User: The target is a DUF493 domain-containing protein from uncultured Victivallis sp.

Target sequence: MSEEPMKIRGEELKFPVDWEYRIIVDAAREENVRKEVEGCLRSHGISPTIHEGLHSGGGKYRTLKVPVTLLDRGMMDSLSADLAKIEGVKFLL

Starting minibinder: MTKLERRLKILAGIKKNVKEQAKKKGVLGEMKSGDYVLIIEAAANAMEQAMGVSAKKADRIKKKMIKKLKKFKTLDDVFEELAKELKQ

This is the structural model for those sequences.
């Protein structure tokens, strides 16, 4: 039995999918944001892994790289919304 | 819809999402050209993860965008140039 290949246009992503979030945060709040991201991940049943990413040119912002396995669309939407609410998170993608 | 049209629609959605988040967090008007490197890196990654852009092409776009970093005055400028790079 073969897996269905990813289709072009009008196709759903195939879950589970490995996704690496880029979370842009206030550099001054990075440590607190890391703790809150860890808590958020654990509340979704995810063992946290957070890698340091790029710094902005002025040093005001920093990227946190958060690899996760997303099991379905509902998990993706709820986790993304919860991460975005964290104080000190400016945006994520 | 063509592959390019699909990619540009996804990019427009990413732009809208990033702008909405940044607006809610009060940072949309505060970002400077040096801050956009973070958005460029994240957008190139999304091109690979969501748009079917090869790792090689995504890296090339990222590098070209970083060379233009000082030209970007607004978030709209960044996404406009990302769209131009996708068309090439």
């Amino acid at each position: 039995m073969s897996e269905e290949p990813m289709k072009i246009r009008g196709e759903e992503l195939k879950f589970p999918v490995d996704w690496e979030y880029r979370i842009i945060v206030d550099a001054a709040r990075e440590e607190n944001v890391r703790k809150e991201v860890e808590g958020c991940l654990r509340s979704h049943g995810i063992s946290p892994t957070i890698h340091e990413g790029l710094h902005s040119g002025g040093g005001k912002y920093r990227t946190l790289k958060v690899p996760v396995t997303l099991l379905d669309r509902g998990m993706m939407d709820s986790l993304s919304a919860d991460l975005a609410k964290i104080e000190g998170v400016k945006f994520l993608l | 819809m063509t592959k390019l049209e699909r990619r540009l629609k996804i990019l427009a959605g990413i732009k809208k999402n990033v702008k909405e988040q940044a607006k809610k967090k009060g940072v949309l008007g505060e970002m400077k050209s040096g801050d956009y490197v973070l958005i460029i890196e994240a957008a190139a990654n999304a091109m690979e993860q969501a748009m079917g852009v090869s790792a090689k092409k995504a890296d090339r776009i990222k590098k070209k965008m970083i060379k233009k970093l000082k030209k970007f005055k607004t978030l709209d400028d960044v996404f406009e140039e990302l769209a131009k790079e996708l068309k090439q």

Model: All structures here are modelled, so every effect on binding is a prediction, not a measurement.

User: The first candidate mutates the binder with R6K and A50S. R6 has no steady target contact, while A50 rests against target W19. What happens?

Model: The modelled interaction gets much weaker, and the start remains the reference. K6 makes no steady contact either, S50 only grazes target E20 and R22, and the binder shifts. A polar hydroxyl may suit the tryptophan less than a methyl does, though the mutations are not separated.

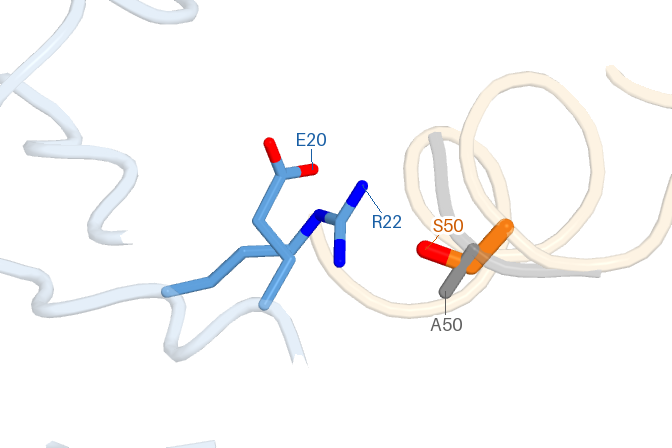
A50S near target E20 and R22, with the old binder overlaid on the new pose, the old side chain gray, the new one orange and target residues blue. Throughout, dashed lines are the polar contacts of just the one model drawn; the discussion ignores those that don't recur across predictions.

User: What about Y36F, in the second helix? Y36 makes no steady contact with the target.

Model: The calculation strongly disfavors it. F36 also stays clear of the target. The first helix gains contacts with target E12 and L13, but binder E30 loses its salt bridge to target K60. The contacts don't explain why removing this hydroxyl matters.

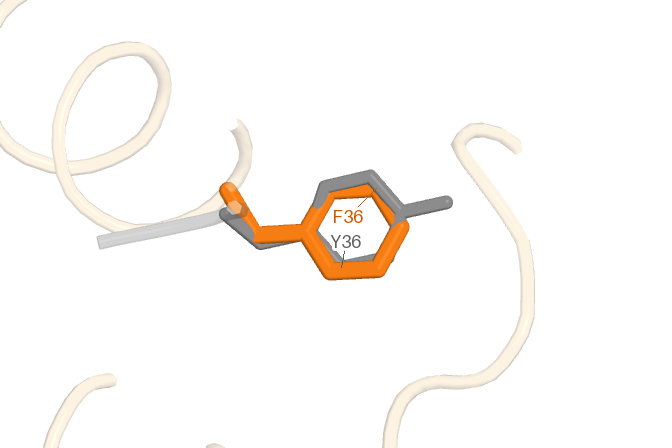
Y36F, with the old binder overlaid on the new pose and no target residue close enough to draw.

User: And K25N with D59N? K25, in the first helix, hydrogen-bonds to the target backbone at A84, I86 and V89 and lies against V89 and K90. D59 has no steady partner.

Model: The modelled interaction gets stronger, making this the reference. N25 touches target K90 and bonds to its backbone, while binder A22 and V27 gain contact with target F91. The shorter, neutral amide may sit better beside a lysine, although N59, still without a partner, could contribute.

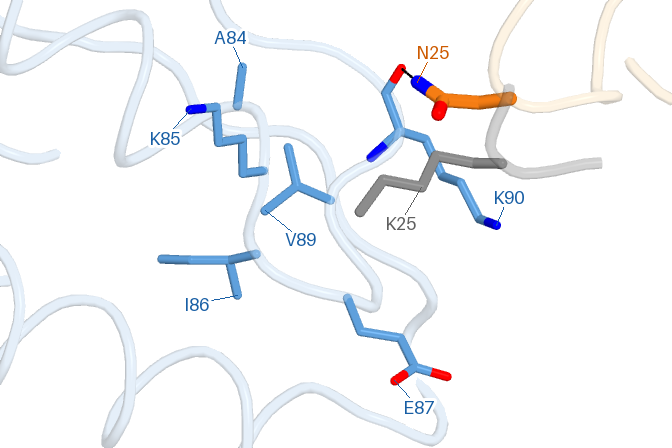
K25N with target A84, K85, I86, E87, V89 and K90.

User: I10 in the first helix leans on target I8. How does I10K fare?

Model: It is heavily disfavored by the calculation. K10 hardly reaches target I8, the binder moves, and binder V18 loses target L93. A charged side chain probably substitutes poorly in this hydrophobic contact.

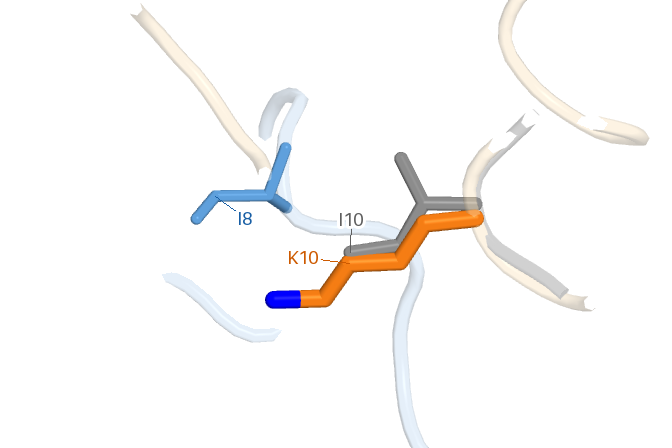
I10K near target I8, with the old binder overlaid on the new pose.

User: Q49, in the second helix, touches target W19 and E20 and hydrogen-bonds to the E20 backbone. What does Q49H do?

Model: The modelled interaction becomes far weaker. H49 keeps W19 but loses E20, and binder L38 loses target R62. Histidine may fit less well than the flexible glutamine here, though the lost bond need not be the whole explanation.

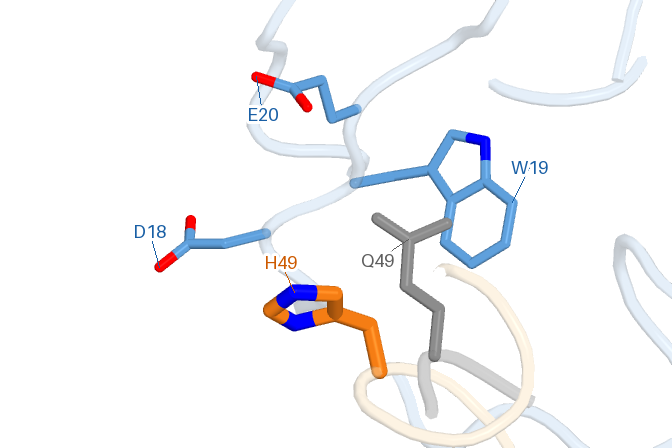
Q49H with target D18, W19 and E20.

User: Next come D35N and V37T. D35 hydrogen-bonds to target S56 and contacts S56 and Y61; V37 just brushes target L54, H55 and S56.

Model: The calculation disfavors the pair by a wide margin. N35 only skims Y61, T37 has no steady contact, and the pose changes. Aspartate may be the better acceptor for the serine, but either mutation could be responsible.

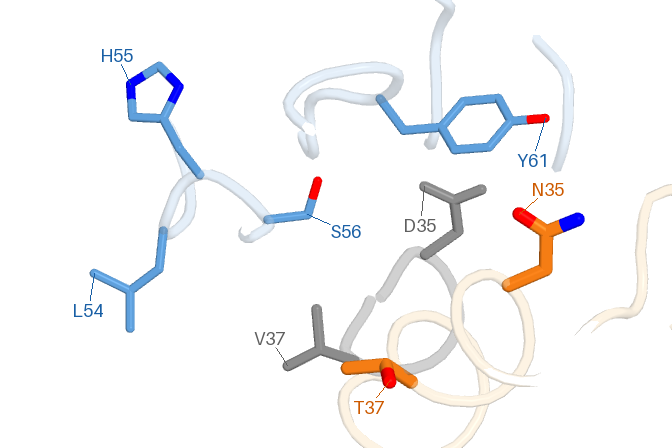
D35N and V37T with target L54, H55, S56 and Y61.

User: E30, in the loop after the first helix, forms a salt bridge with target K60. How about E30D?

Model: The modelled interaction gets weaker. D30 still makes the bridge, so the contacts offer no clear reason.

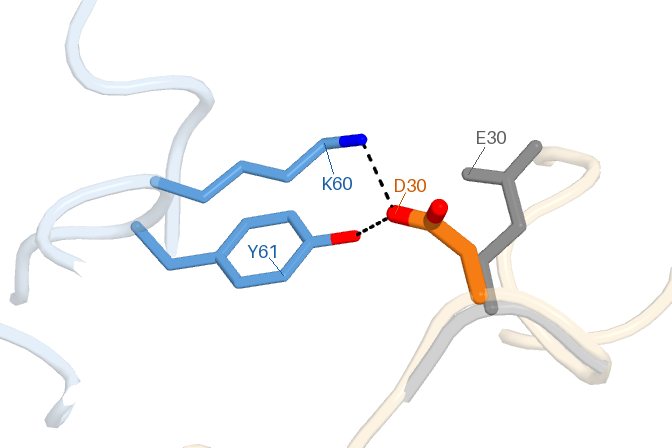
E30D with target K60 and Y61.

User: What if M31N is combined with E41A? M31, in that loop, rests on target F91. E41, in the second helix, salt-bridges to target R22 and touches L54.

Model: A much weaker modelled interaction results. N31 leaves F91, A41 barely reaches target R22 and H55, and the binder repositions. Losing the hydrophobic contact, the charge pair or both could account for it.

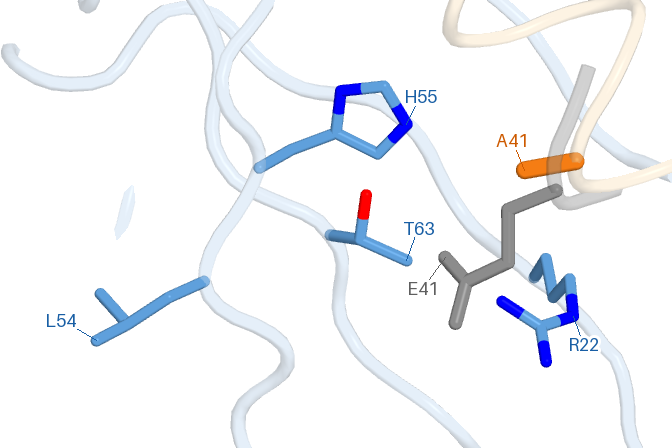
E41A with target R22, L54, H55 and T63.

User: Neither A46 in the second helix nor K64 in the third has a steady target contact. What comes of A46I with K64R?

Model: This candidate is favored by the calculation and becomes the reference. I46 reaches target W19 and L93, while R64 stays off the interface. The larger hydrophobic side chain likely fills space that alanine leaves empty, though it is not tested alone.

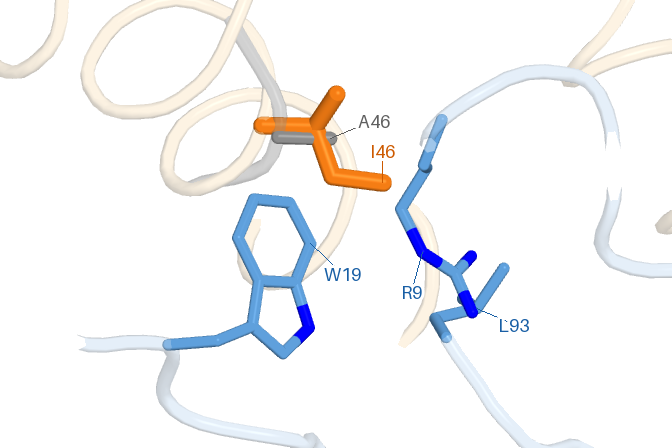
A46I with target R9, W19 and L93.

User: Consider N45H with Q49F. Both original residues hydrogen-bond to the backbone of target E20; N45 also touches target R22, and Q49 touches W19.

Model: The modelled interaction is essentially unchanged, so the reference stays. H45 contacts W19, E20 and R22 and hydrogen-bonds to R22, while F49 lies on W19. Both backbone bonds disappear, as does binder A50's contact with W19, but binder E41 gains a salt bridge to target K65. Gains may offset losses, so Q49's bond seems dispensable in this setting.

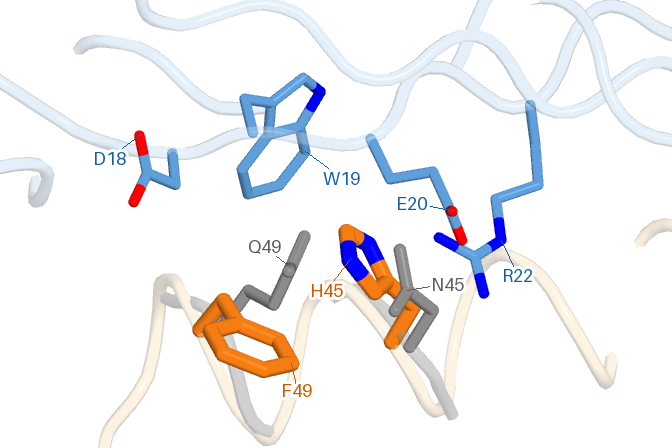
N45H and Q49F with target D18, W19, E20 and R22.

User: How do N25K and L38F do together? N25 touches target K90 and bonds to the V89 and K90 backbone. L38, in the second helix, nestles among target I24, L54, H55, S56, Y61 and R62.

Model: They are strongly disfavored by the calculation. K25 bonds to the target backbone at A84 and V89, and F38 retains only I24. The rigid ring probably fits leucine's pocket poorly, although restoring the lysine may cost something too.

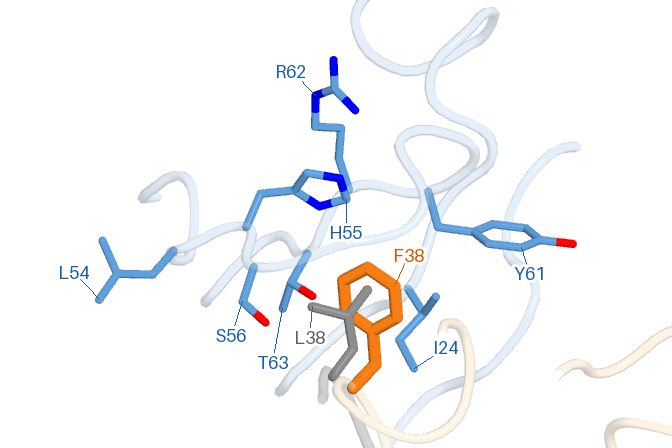
L38F with target I24, L54, H55, S56, Y61, R62 and T63.

User: In the first helix, I14 contacts target I8 and A22 contacts target F91. What about I14H with A22L?

Model: The modelled interaction weakens sharply. H14 only grazes target R9 and L93. L22 keeps F91, but the pose shifts and binder V18 loses target F91 and L93. Added polarity at 14 or bulk at 22 may unseat the helix.

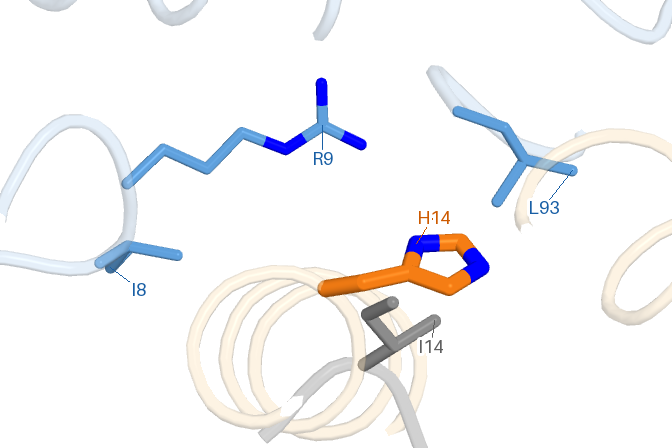
I14H with target I8, R9 and L93.

User: E41 pairs with target R22 and lies against R22 and L54. What does E41D change?

Model: The modelled interaction gets stronger, and this is now the reference. D41 preserves the salt bridge and the L54 contact. A shorter acid may hold the bridge with less flexibility, but the contacts alone don't explain the gain.

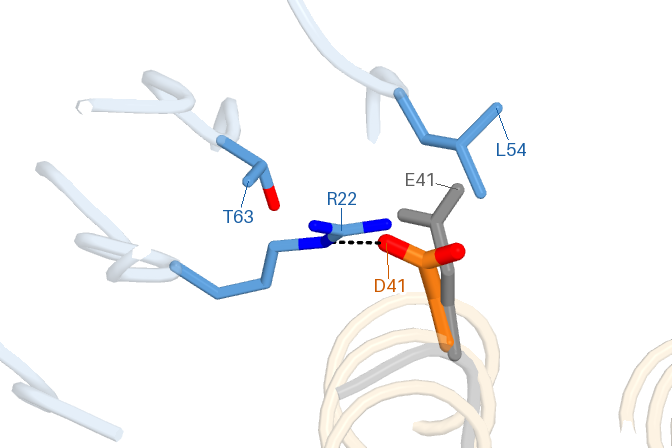
E41D with target R22, L54 and T63.

User: K24, in the first helix, has no steady target contact. And K24P?

Model: The calculation weighs heavily against it. P24 has no partner either, but neighboring N25 loses target K90, and binder V27 loses target F91. Proline lacks the backbone NH that helices use, so it probably distorts this segment.

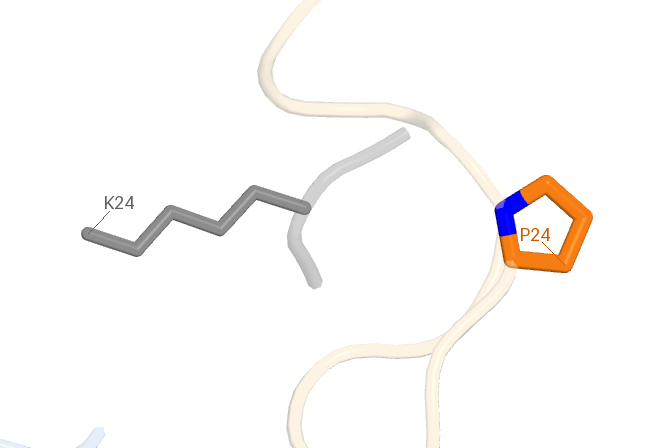
K24P, with the old binder overlaid on the new pose and no target residue near enough to show.

User: M31 sits against target F91. How does M31V compare?

Model: It is disfavored by the calculation. V31 still touches F91, but binder V27 loses target Y61. The shorter, branched side chain may support the loop less well.

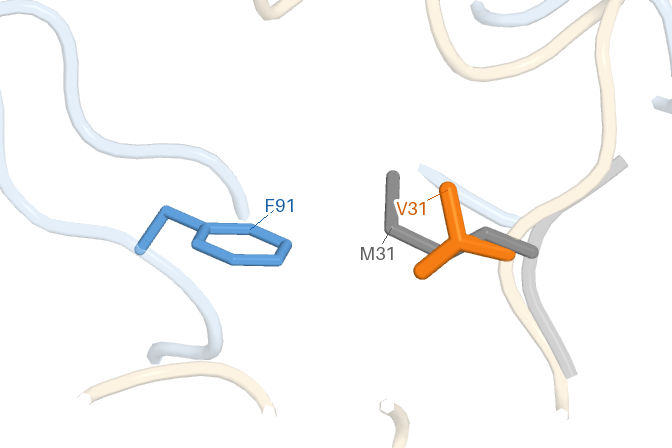
M31V with target F91.

User: Binder E20, in the first helix, makes no steady target contact. What follows from E20F?

Model: The modelled interaction stays about level, and the reference is kept. F20 finds no steady partner either, which may explain the tolerance.

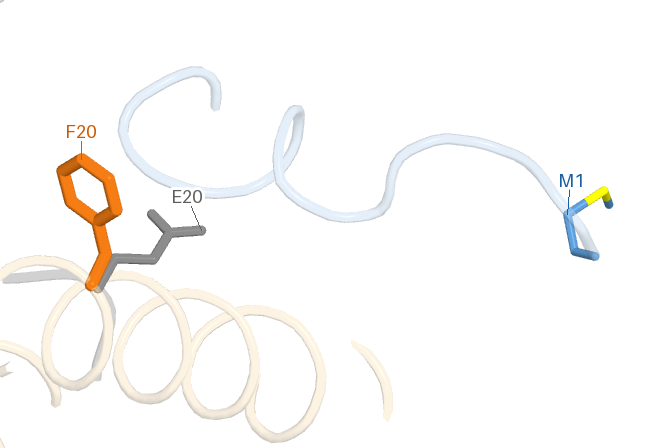
E20F with target M1.

User: Which design comes out best, and what does this target want?

Model: The best carries K25N, E41D, A46I, D59N and K64R. Its modelled interaction is much stronger than the start's, and its interface is predicted with confidence.

Final sequence: MTKLERRLKILAGIKKNVKEQAKKNGVLGEMKSGDYVLIIDAAANIMEQAMGVSAKKANRIKKRMIKKLKKFKTLDDVFEELAKELKQ

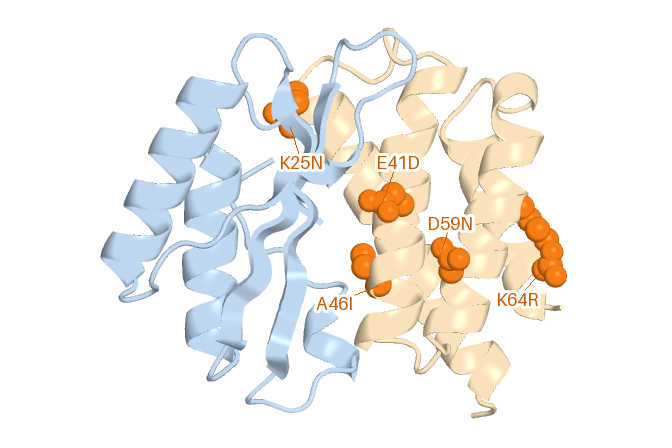
The final complex, with the target pale blue, the binder pale orange and side chains that differ from the start as orange spheres.

The predictions favor hydrophobic cover for target F91, L93 and W19, supplied by binder V18, A22, V27, M31, I39, A42, I46 and A50, and leucine at 38 in the pocket around target I24, L54 and Y61. Around these, they favor short polar binder residues: N25 at the target K90 backbone, D35 at target S56 and D41 at target R22. Binder N45 and Q49 bond to the target E20 backbone, though histidine at 45 with phenylalanine at 49 does about as well.

They disfavor lysine at 10, proline at 24, phenylalanine at 36, histidine alone at 49, and shortening E30 or M31. Polar replacements at 14, 31 and 50 and an aromatic ring at 38 also look risky, though that evidence comes only from paired mutations.